# Side-chain swaps in a minibinder against an ester cyclase

The target is an ester cyclase from Actinomycetes.

Target sequence: MSTGTHTLTESLSETEHNKLVIQRFCRDYQSSPDHDPGVLEELIHPDAMDHSEDPDFPHGPSAVHEAHQELFSAFTDFRVEIRDQIAEGDKVCTFKRFHGIHAGPWMGVPATGRVVAFENIDIVRLVDGKIYEHWNVVDRHGLLRQLRGEVAGQ

Starting binder sequence: EPYYEKIEREARELIAAGGRAPGFLEKGKKVYRQAKRSARQQPDFDPSLIEQLKEKIEEAEAAQ

The predicted pose of the binder on its target:
């Protein structure tokens, strides 16, 4: 079985497509005013799993929507700024900055009305051009300091 | 209504209905999972609801 040239060519096309899937997720779902989950069926694999969640967390597009409800309740005008993306094989690493207005309780802090900006780096593995696995690290400490008024958001 | 308060209300309703209510295990396990997750972001989440719902789920599972 030939795996050399054919595999490399598919990887280059695959990586470009995979970056665009993440960009659509950020633009058309996370940053949209209504957070309509309808687009998630196009972007999220039905068996998608999130390694940043507990082991009993369900799979797929509806689980992704469920996972965002706390965040969207706490932060209005939520928007994702992509700072950089690196793709290799079936994985995309995205450096994100989340923006929002602190409009509901979060981490023990009642709504403050403060504008916040906090960093997230995630890795996504895609299967058949859809988001299938997710890992992330988010700057919770930086966010908490902003909520407490100790630093300004960006 | 803050999202975690909605989950607290749902947990209270399930606890009150009890483990013999129709569909309890499916709904109870869903809300239990949601409550544990919500409590990670919301330290004001009432932890007794998580404990009570866990006990009801275990009792209902044992009765199967």
């Amino acid at each position: 079985m030939s795996t050399g040239t054919h595999t490399l060519t598919e990887s280059l096309s695959e990586t470009e497509h995979n970056k665009l899937v993440i960009q659509r997720f950020c633009r058309d779902y996370q940053s949209s005013p209504d957070h309509d989950p309808g687009v998630l069926e196009e972007l999220i694999h039905p068996d998608a799993m999130d390694h940043s969640e507990d082991p009993d967390f369900p799979h797929g597009p509806s689980a992704v929507h469920e996972a965002h409800q706390e965040l969207f309740s706490a932060f209005t005008d939520f928007r994702v700024e992509i700072r950089d993306q690196i793709a290799e094989g079936d994985k995309v690493c995205t450096f994100k900055r989340f923006h929002g207005i602190h409009a509901g309780p979060w981490m023990g802090v009642p709504a403050t009305g403060r504008v916040v900006a906090f960093e997230n780096i995630d890795i996504v593995r895609l299967v058949d051009g859809k988001i299938y696995e997710h890992w992330n690290v988010v700057d919770r400490h930086g966010l908490l300091r902003q909520l407490r008024g100790e630093v300004a958001g960006q | 209504e803050p999202y975690y308060e909605k989950i607290e209300r749902e947990a209270r309703e399930l606890i009150a209905a009890g483990g013999r209510a129709p569909g309890f295990l499916e709904k109870g396990k869903k809300v239990y999972r949601q409550a544990k997750r919500s409590a990670r972001q919301q330290p004001d989440f009432d932890p007794s609801l998580i404990e009570q719902l866990k006990e009801k789920i275990e009792e209902a599972e044992a009765a199967q």

All the structures here are models, and every effect on binding is a prediction drawn from those models, with nothing measured.

## Mutant 1: R33V

Computed binding goes up with R33V. In the starting design, R33 on the binder's second helix lies against target D56 and P58 and forms a salt bridge with target E66. Valine gives up the bridge and settles against target D56 and F57, while E66 picks up hydrogen bonds from binder Y3 and Q34.

A compact hydrophobic group probably suits the spot beside the phenylalanine, and removing the arginine may free E66 for other partners. This mutant becomes the incumbent, the design on which further swaps are made.

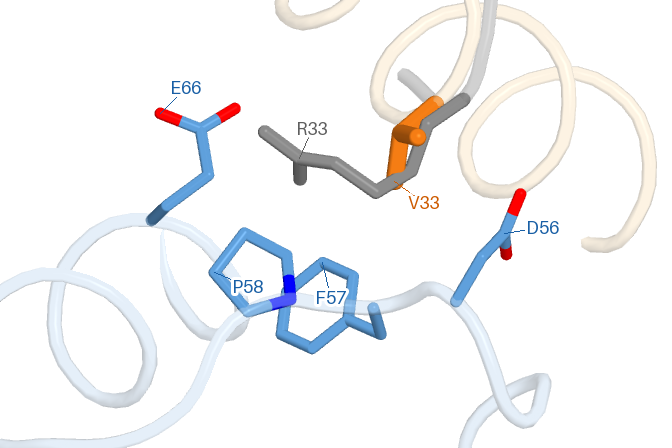
R33V with target D56, F57, P58 and E66, showing the old side chain in gray, the new one in orange and the target residues in blue. Only one of the repeated predictions is pictured each time, with dashes for its possible hydrogen bonds; the discussion ignores those that don't recur across predictions.

## Mutant 2: K36E

K36E sends computed binding sharply down. Binder K36, also on helix 2, makes a salt bridge with target D56. The glutamate version cannot be placed reliably on the target, so its contacts are unknown. Charge is the likely problem, since the swap replaces an attractive pair with an acid facing a target loop that already carries E53, D54 and D56. The incumbent keeps K36.

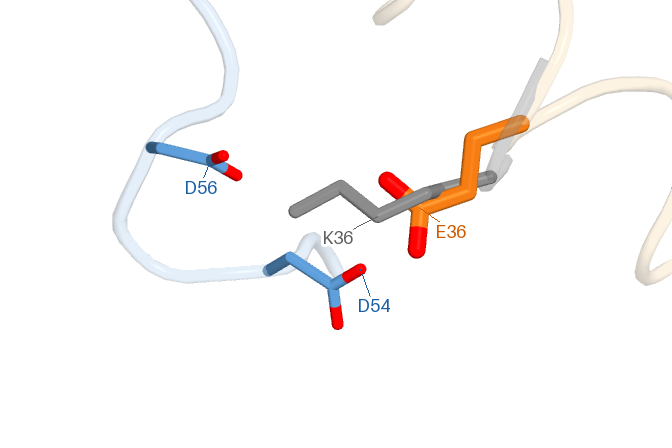
K36E, overlaid on the earlier design's pose, with target D54 and D56.

## Mutant 3: Y4Q

With Y4Q, computed binding goes down. Y4, on the binder's first helix, makes a backbone hydrogen bond with target E70 and rests against target P105, whereas glutamine only grazes E70. Binder Y3 also loses its backbone hydrogen bond with target S73, and binder Q41 comes away from E70.

New hydrogen bonds from binder R40 to the target S52 backbone and from Q41 to target R140 apparently fail to compensate. The tyrosine may help seat the start of helix 1, and it stays.

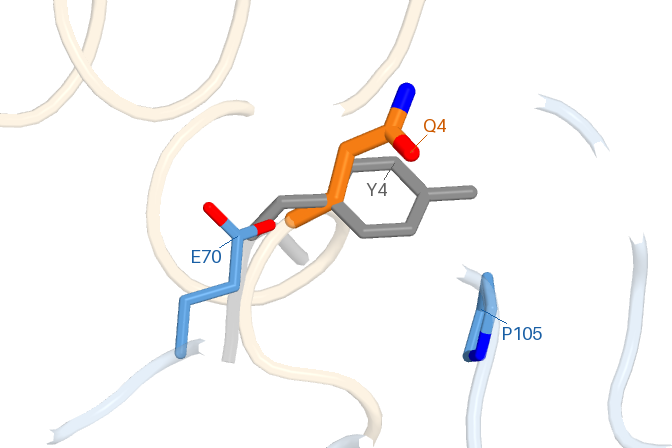
Y4Q beside target E70 and P105.

## Mutant 4: P43N

P43N leaves computed binding essentially unchanged. Binder P43 sits in the loop after helix 2, against target M107 and G108. Asparagine keeps those contacts and adds a hydrogen bond to the M107 backbone. An amide must shed bound water to make such a bond, which may explain why it brings no clear benefit. The incumbent retains proline.

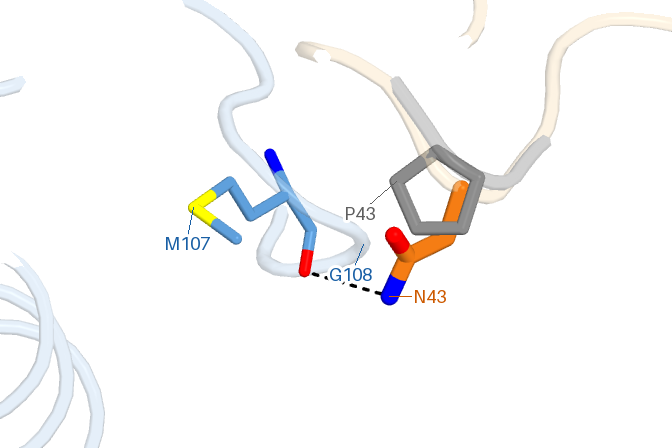
P43N next to target M107 and G108.

## Mutant 5: Q42V

Computed binding drops steeply for Q42V. From that same binder loop, Q42 ties together separate parts of the target, hydrogen-bonding to E70 on a helix and to the backbone of P105 in a loop. Valine touches both residues, but its side chain cannot form hydrogen bonds. Mere contact seems a poor substitute for the polar link, so Q42 remains.

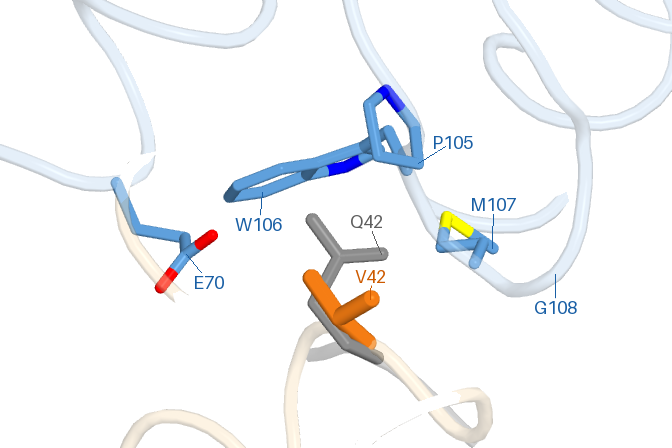
Q42V with target E70 and the stretch from P105 to G108.

## Mutant 6: Q42Y

Q42Y also takes computed binding far down. The mutant has no dependable modelled position on the target, so there are no new contacts to compare with glutamine's bonds to target E70 and P105. Tyrosine can hydrogen-bond, but its hydroxyl sits at the end of a large, rigid ring that plausibly cannot fit where the amide does. The swap is dropped.

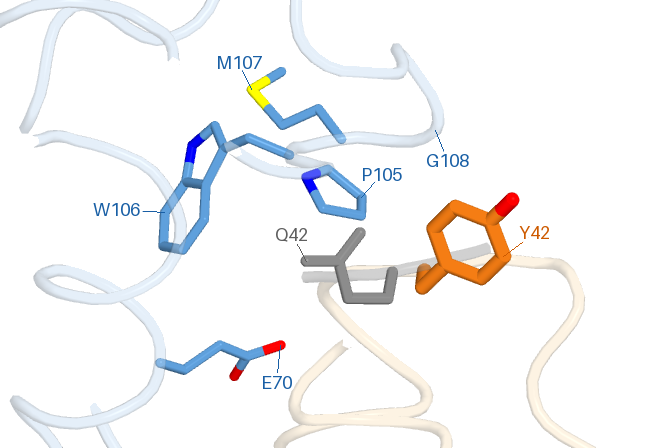
Q42Y shown with target E70, P105, W106, M107 and G108.

## Mutant 7: E1Q

E1Q lowers computed binding. The glutamate at the binder's N-terminus only brushes target S73, and glutamine makes no consistent contact at all. Removing a negative charge might seem helpful against such an acidic site, and the contacts do not explain the loss. E1 stays.

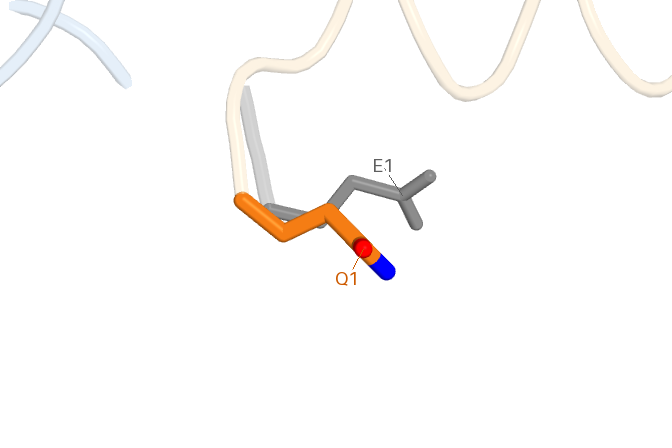
E1Q, with no target residue near enough to be drawn.

## Mutant 8: Q34I

Computed binding rises with Q34I. Binder Q34, on helix 2, both leans on target E66 and hydrogen-bonds to it. Isoleucine keeps only the packing.

Glutamate has a hydrocarbon stem that a nonpolar neighbor can cover, and isoleucine may do so without the cost of desolvating an amide. The lost hydrogen bond was apparently dispensable, perhaps because binder Y3 also supplies one to E66. The incumbent now carries R33V and Q34I.

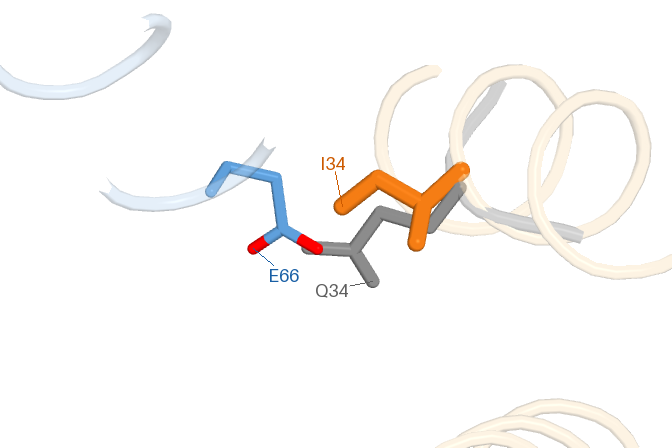
Q34I alongside target E66.

## Mutant 9: Y3V

Y3V brings a large fall in computed binding. Binder Y3 spans a good stretch of the target helix, hydrogen-bonding to E66, lying across Q69 and E70, and making a backbone hydrogen bond with S73. Valine still touches Q69 and E70, but those hydrogen bonds disappear, as does the backbone bond between binder Y4 and target E70.

Valine lacks tyrosine's reach and hydroxyl, and the lost backbone bonds suggest that the start of helix 1 also shifts. Y3 is kept.

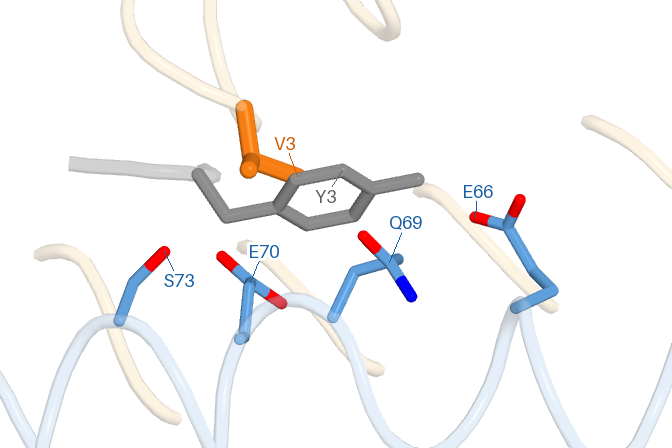
Y3V against target E66, Q69, E70 and S73.

## Mutant 10: V33Y

Under V33Y, computed binding goes down. Tyrosine preserves valine's contacts with target D56 and F57 and extends to P58. Meanwhile, binder K36 switches its salt bridge from target D56 to D54. The larger ring may nudge helix 2 out of its preferred fit against this loop, so touching more of the target does not pay. Valine stays in the incumbent.

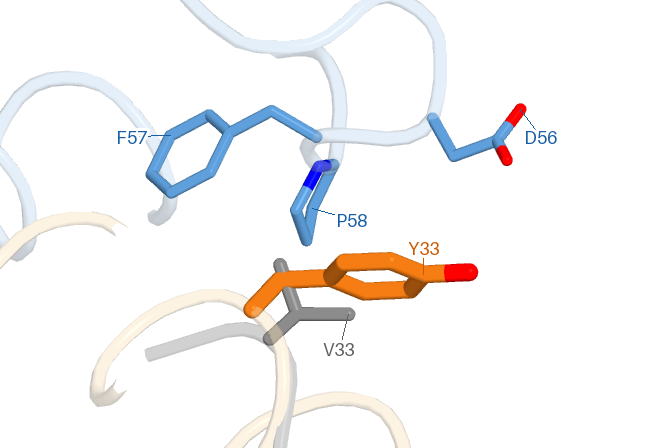
V33Y near target D56, F57 and P58.

## Mutant 11: R37A

Computed binding declines with R37A. Binder R37 reaches from helix 2 to lie against target E53, F57 and A67, forming a salt bridge with E53 and a hydrogen bond to the A67 backbone. Alanine retains only the F57 contact. Arginine seems to suit this mixed surface because its long stem can pack while its charged tip serves the polar groups. R37 is retained.

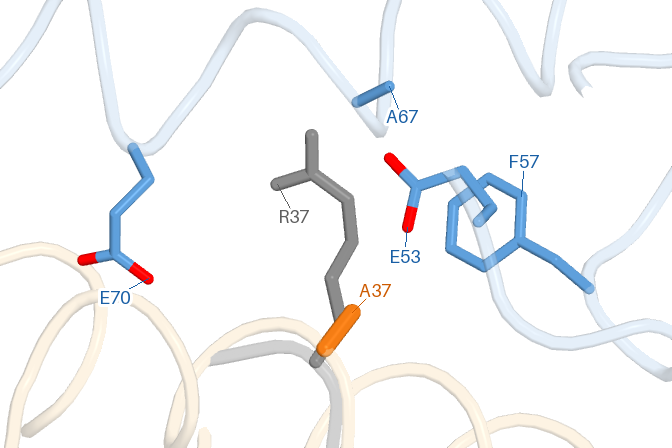
R37A among target E53, F57, A67 and E70.

## Mutant 12: R40F

R40F moves computed binding down. In the incumbent, R40 on helix 2 forms salt bridges with target E53 and D54. Phenylalanine cannot pair with those acids and merely skims target M107 and G108.

Other positions change too. Binder K36 loses its bridge to target D56, and binder Y4 loses its hold on target E70 and P105, although binder Q42 gains packing against P105. A positive charge here probably helps hold the helix against the acidic loop, and the arginine stays.

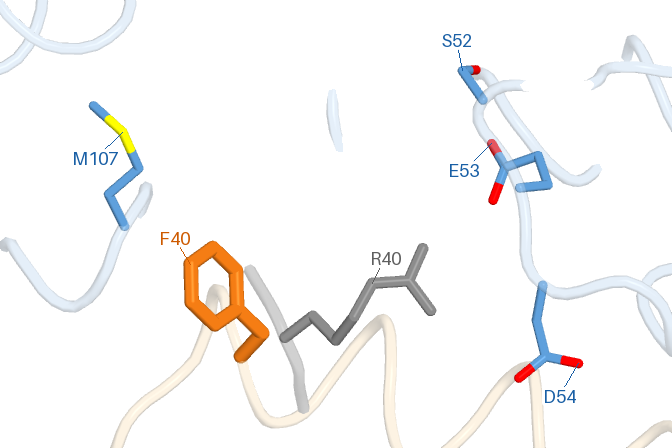
R40F with target S52, E53, D54 and M107.

## Mutant 13: R37I

Computed binding goes down heavily with R37I. Like alanine, isoleucine touches only target F57 and forfeits arginine's bonds to target E53 and A67. An added salt bridge between binder K36 and target D54 does not rescue it.

The missing polar bonds could account for both losses at this position, but not for isoleucine faring worse than alanine. Its branched shape may fit poorly where a slender chain used to pass, though the contacts do not show this. The incumbent is unchanged.

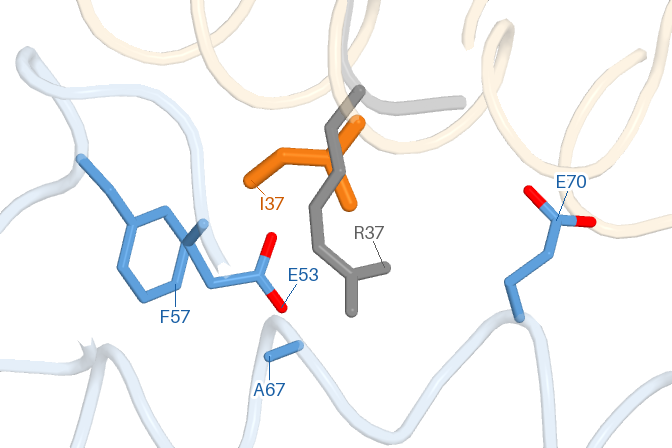
R37I surrounded by target E53, F57, A67 and E70.

## Mutant 14: Q41F

Q41F pushes computed binding up. At the end of helix 2, binder Q41 rests on target W106 and shares a backbone-to-backbone hydrogen bond with target M107. Phenylalanine preserves both interactions and also packs against M107. Binder S38 gains packing against target E70, while binder Q42 loses its own, and binder Y4 leaves target P105.

Tryptophan and methionine are good partners for an aromatic ring, so better hydrophobic contact is the likely source of the gain. Q41F joins R33V and Q34I in the incumbent.

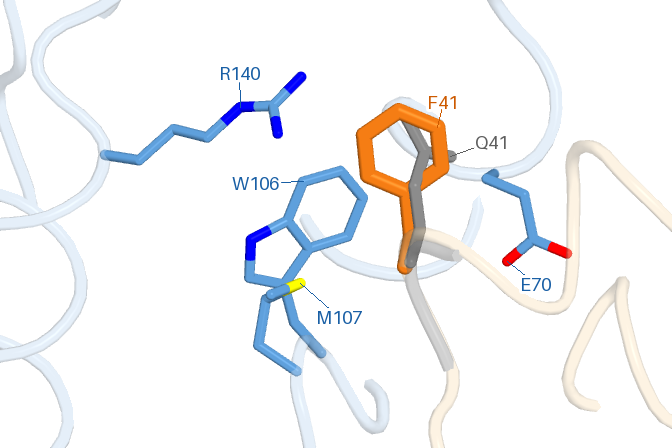
Q41F beside target E70, W106, M107 and R140.

## Mutant 15: P2L

With P2L, computed binding falls a long way. Proline and leucine both touch target P105 from the binder's N-terminal loop, so the differences lie elsewhere. Binder Y3 and Y4 lose their backbone hydrogen bonds with target S73 and E70, respectively, and binder S38 no longer packs against E70. New contacts of binder F41 with E70 and binder Q42 with P105 do not offset this.

Proline restricts the backbone, and here it probably holds the neighboring residues in a shape ready to bond. P2 stays.

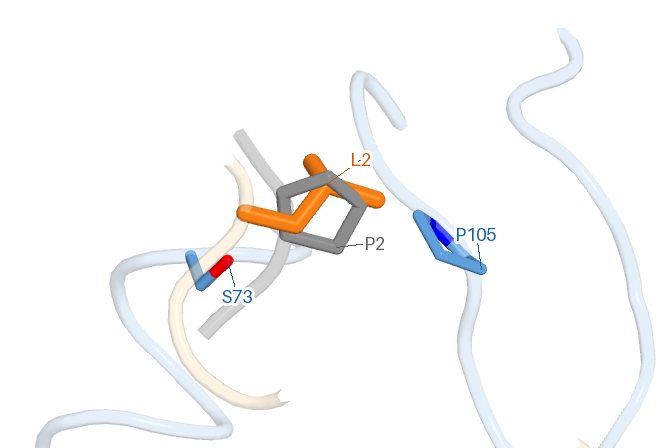
P2L with target S73 and P105.

## Mutant 16: Q42N

Q42N cuts computed binding severely. Asparagine offers the same amide on a chain one carbon shorter, yet it loses the hydrogen bonds to target E70 and the P105 backbone, making only faint contact with those residues and W106. Binder Y4 also loses its backbone bond with E70, and packing shifts around binder Y3, Y4, S38 and F41.

Taken with valine and tyrosine, this suggests that the position needs both the amide and glutamine's particular reach. Q42 is kept.

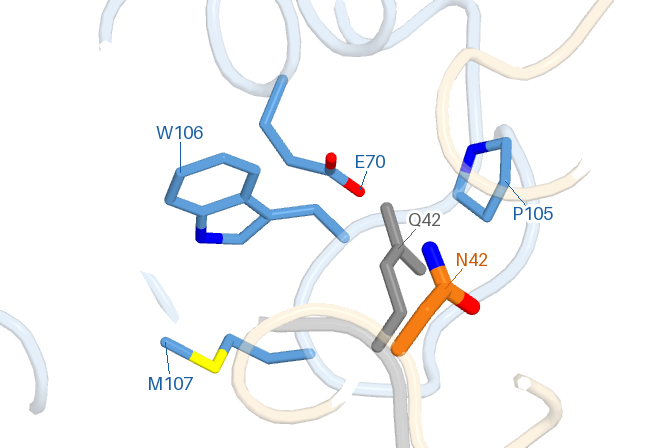
Q42N near target E70, P105, W106 and M107.

## Mutant 17: V33R

Computed binding goes down when V33R restores the starting residue. Arginine regains its salt bridge with target E66 and lies against target F57 and P58, where valine touched D56 and F57. Binder F41 picks up contact with target E70, but binder Y3 loses both its hydrogen bond and its packing with E66.

This mirrors the first mutant and supports the idea that R33 competes with Y3 for the same glutamate. The incumbent keeps V33.

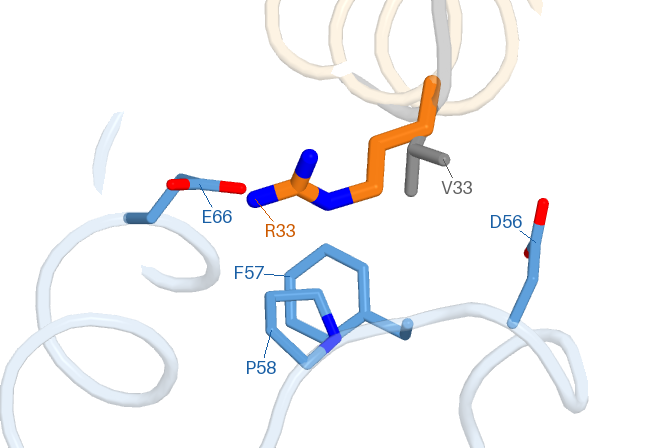
V33R with target D56, F57, P58 and E66.

## The final design: R33V, Q34I and Q41F

The best design overall is mutant 14, which combines these swaps on helix 2. Its computed binding is far above that of the starting design, and its interface is predicted with confidence.

Final binder sequence: EPYYEKIEREARELIAAGGRAPGFLEKGKKVYVIAKRSARFQPDFDPSLIEQLKEKIEEAEAAQ

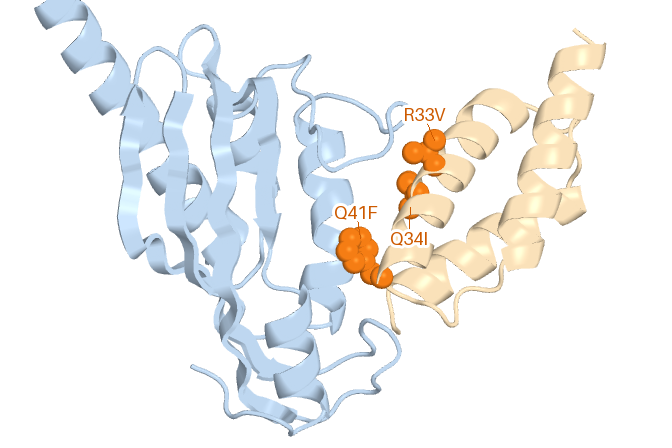
The whole final complex, with the target in pale blue, the binder in pale orange and the side chains changed by R33V, Q34I and Q41F as orange spheres.

## What this target wants from a binder

The predictions favor positive charge facing the target's acidic loop. Binder K36 pairs with target D56, and binder R37 and R40 pair with target E53. Charge reversal at 36 and nonpolar replacements at 37 or 40 all lower computed binding.

Elsewhere on helix 2, they favor hydrophobic side chains of suitable size: a compact valine at 33 beside target F57, isoleucine at 34 against target E66, and phenylalanine at 41 on target W106 and M107. Avoid arginine or tyrosine at 33, since each comes with disturbed contacts at other binder positions.

Around target E70, precise geometry appears to matter most. Binder position 42 does best with glutamine, linking E70 to the target P105 backbone, and even asparagine is a costly substitute. At the binder's N-terminus, the predictions favor keeping P2, Y3 and Y4, which seem to position the backbone for bonds with target E70 and S73. Binder E1 is also preferred to glutamine, for unclear reasons, while position 43 accepts either proline or asparagine. Throughout, an extra hydrogen bond or salt bridge is no guarantee of better predicted binding, so check what each swap costs its neighbors.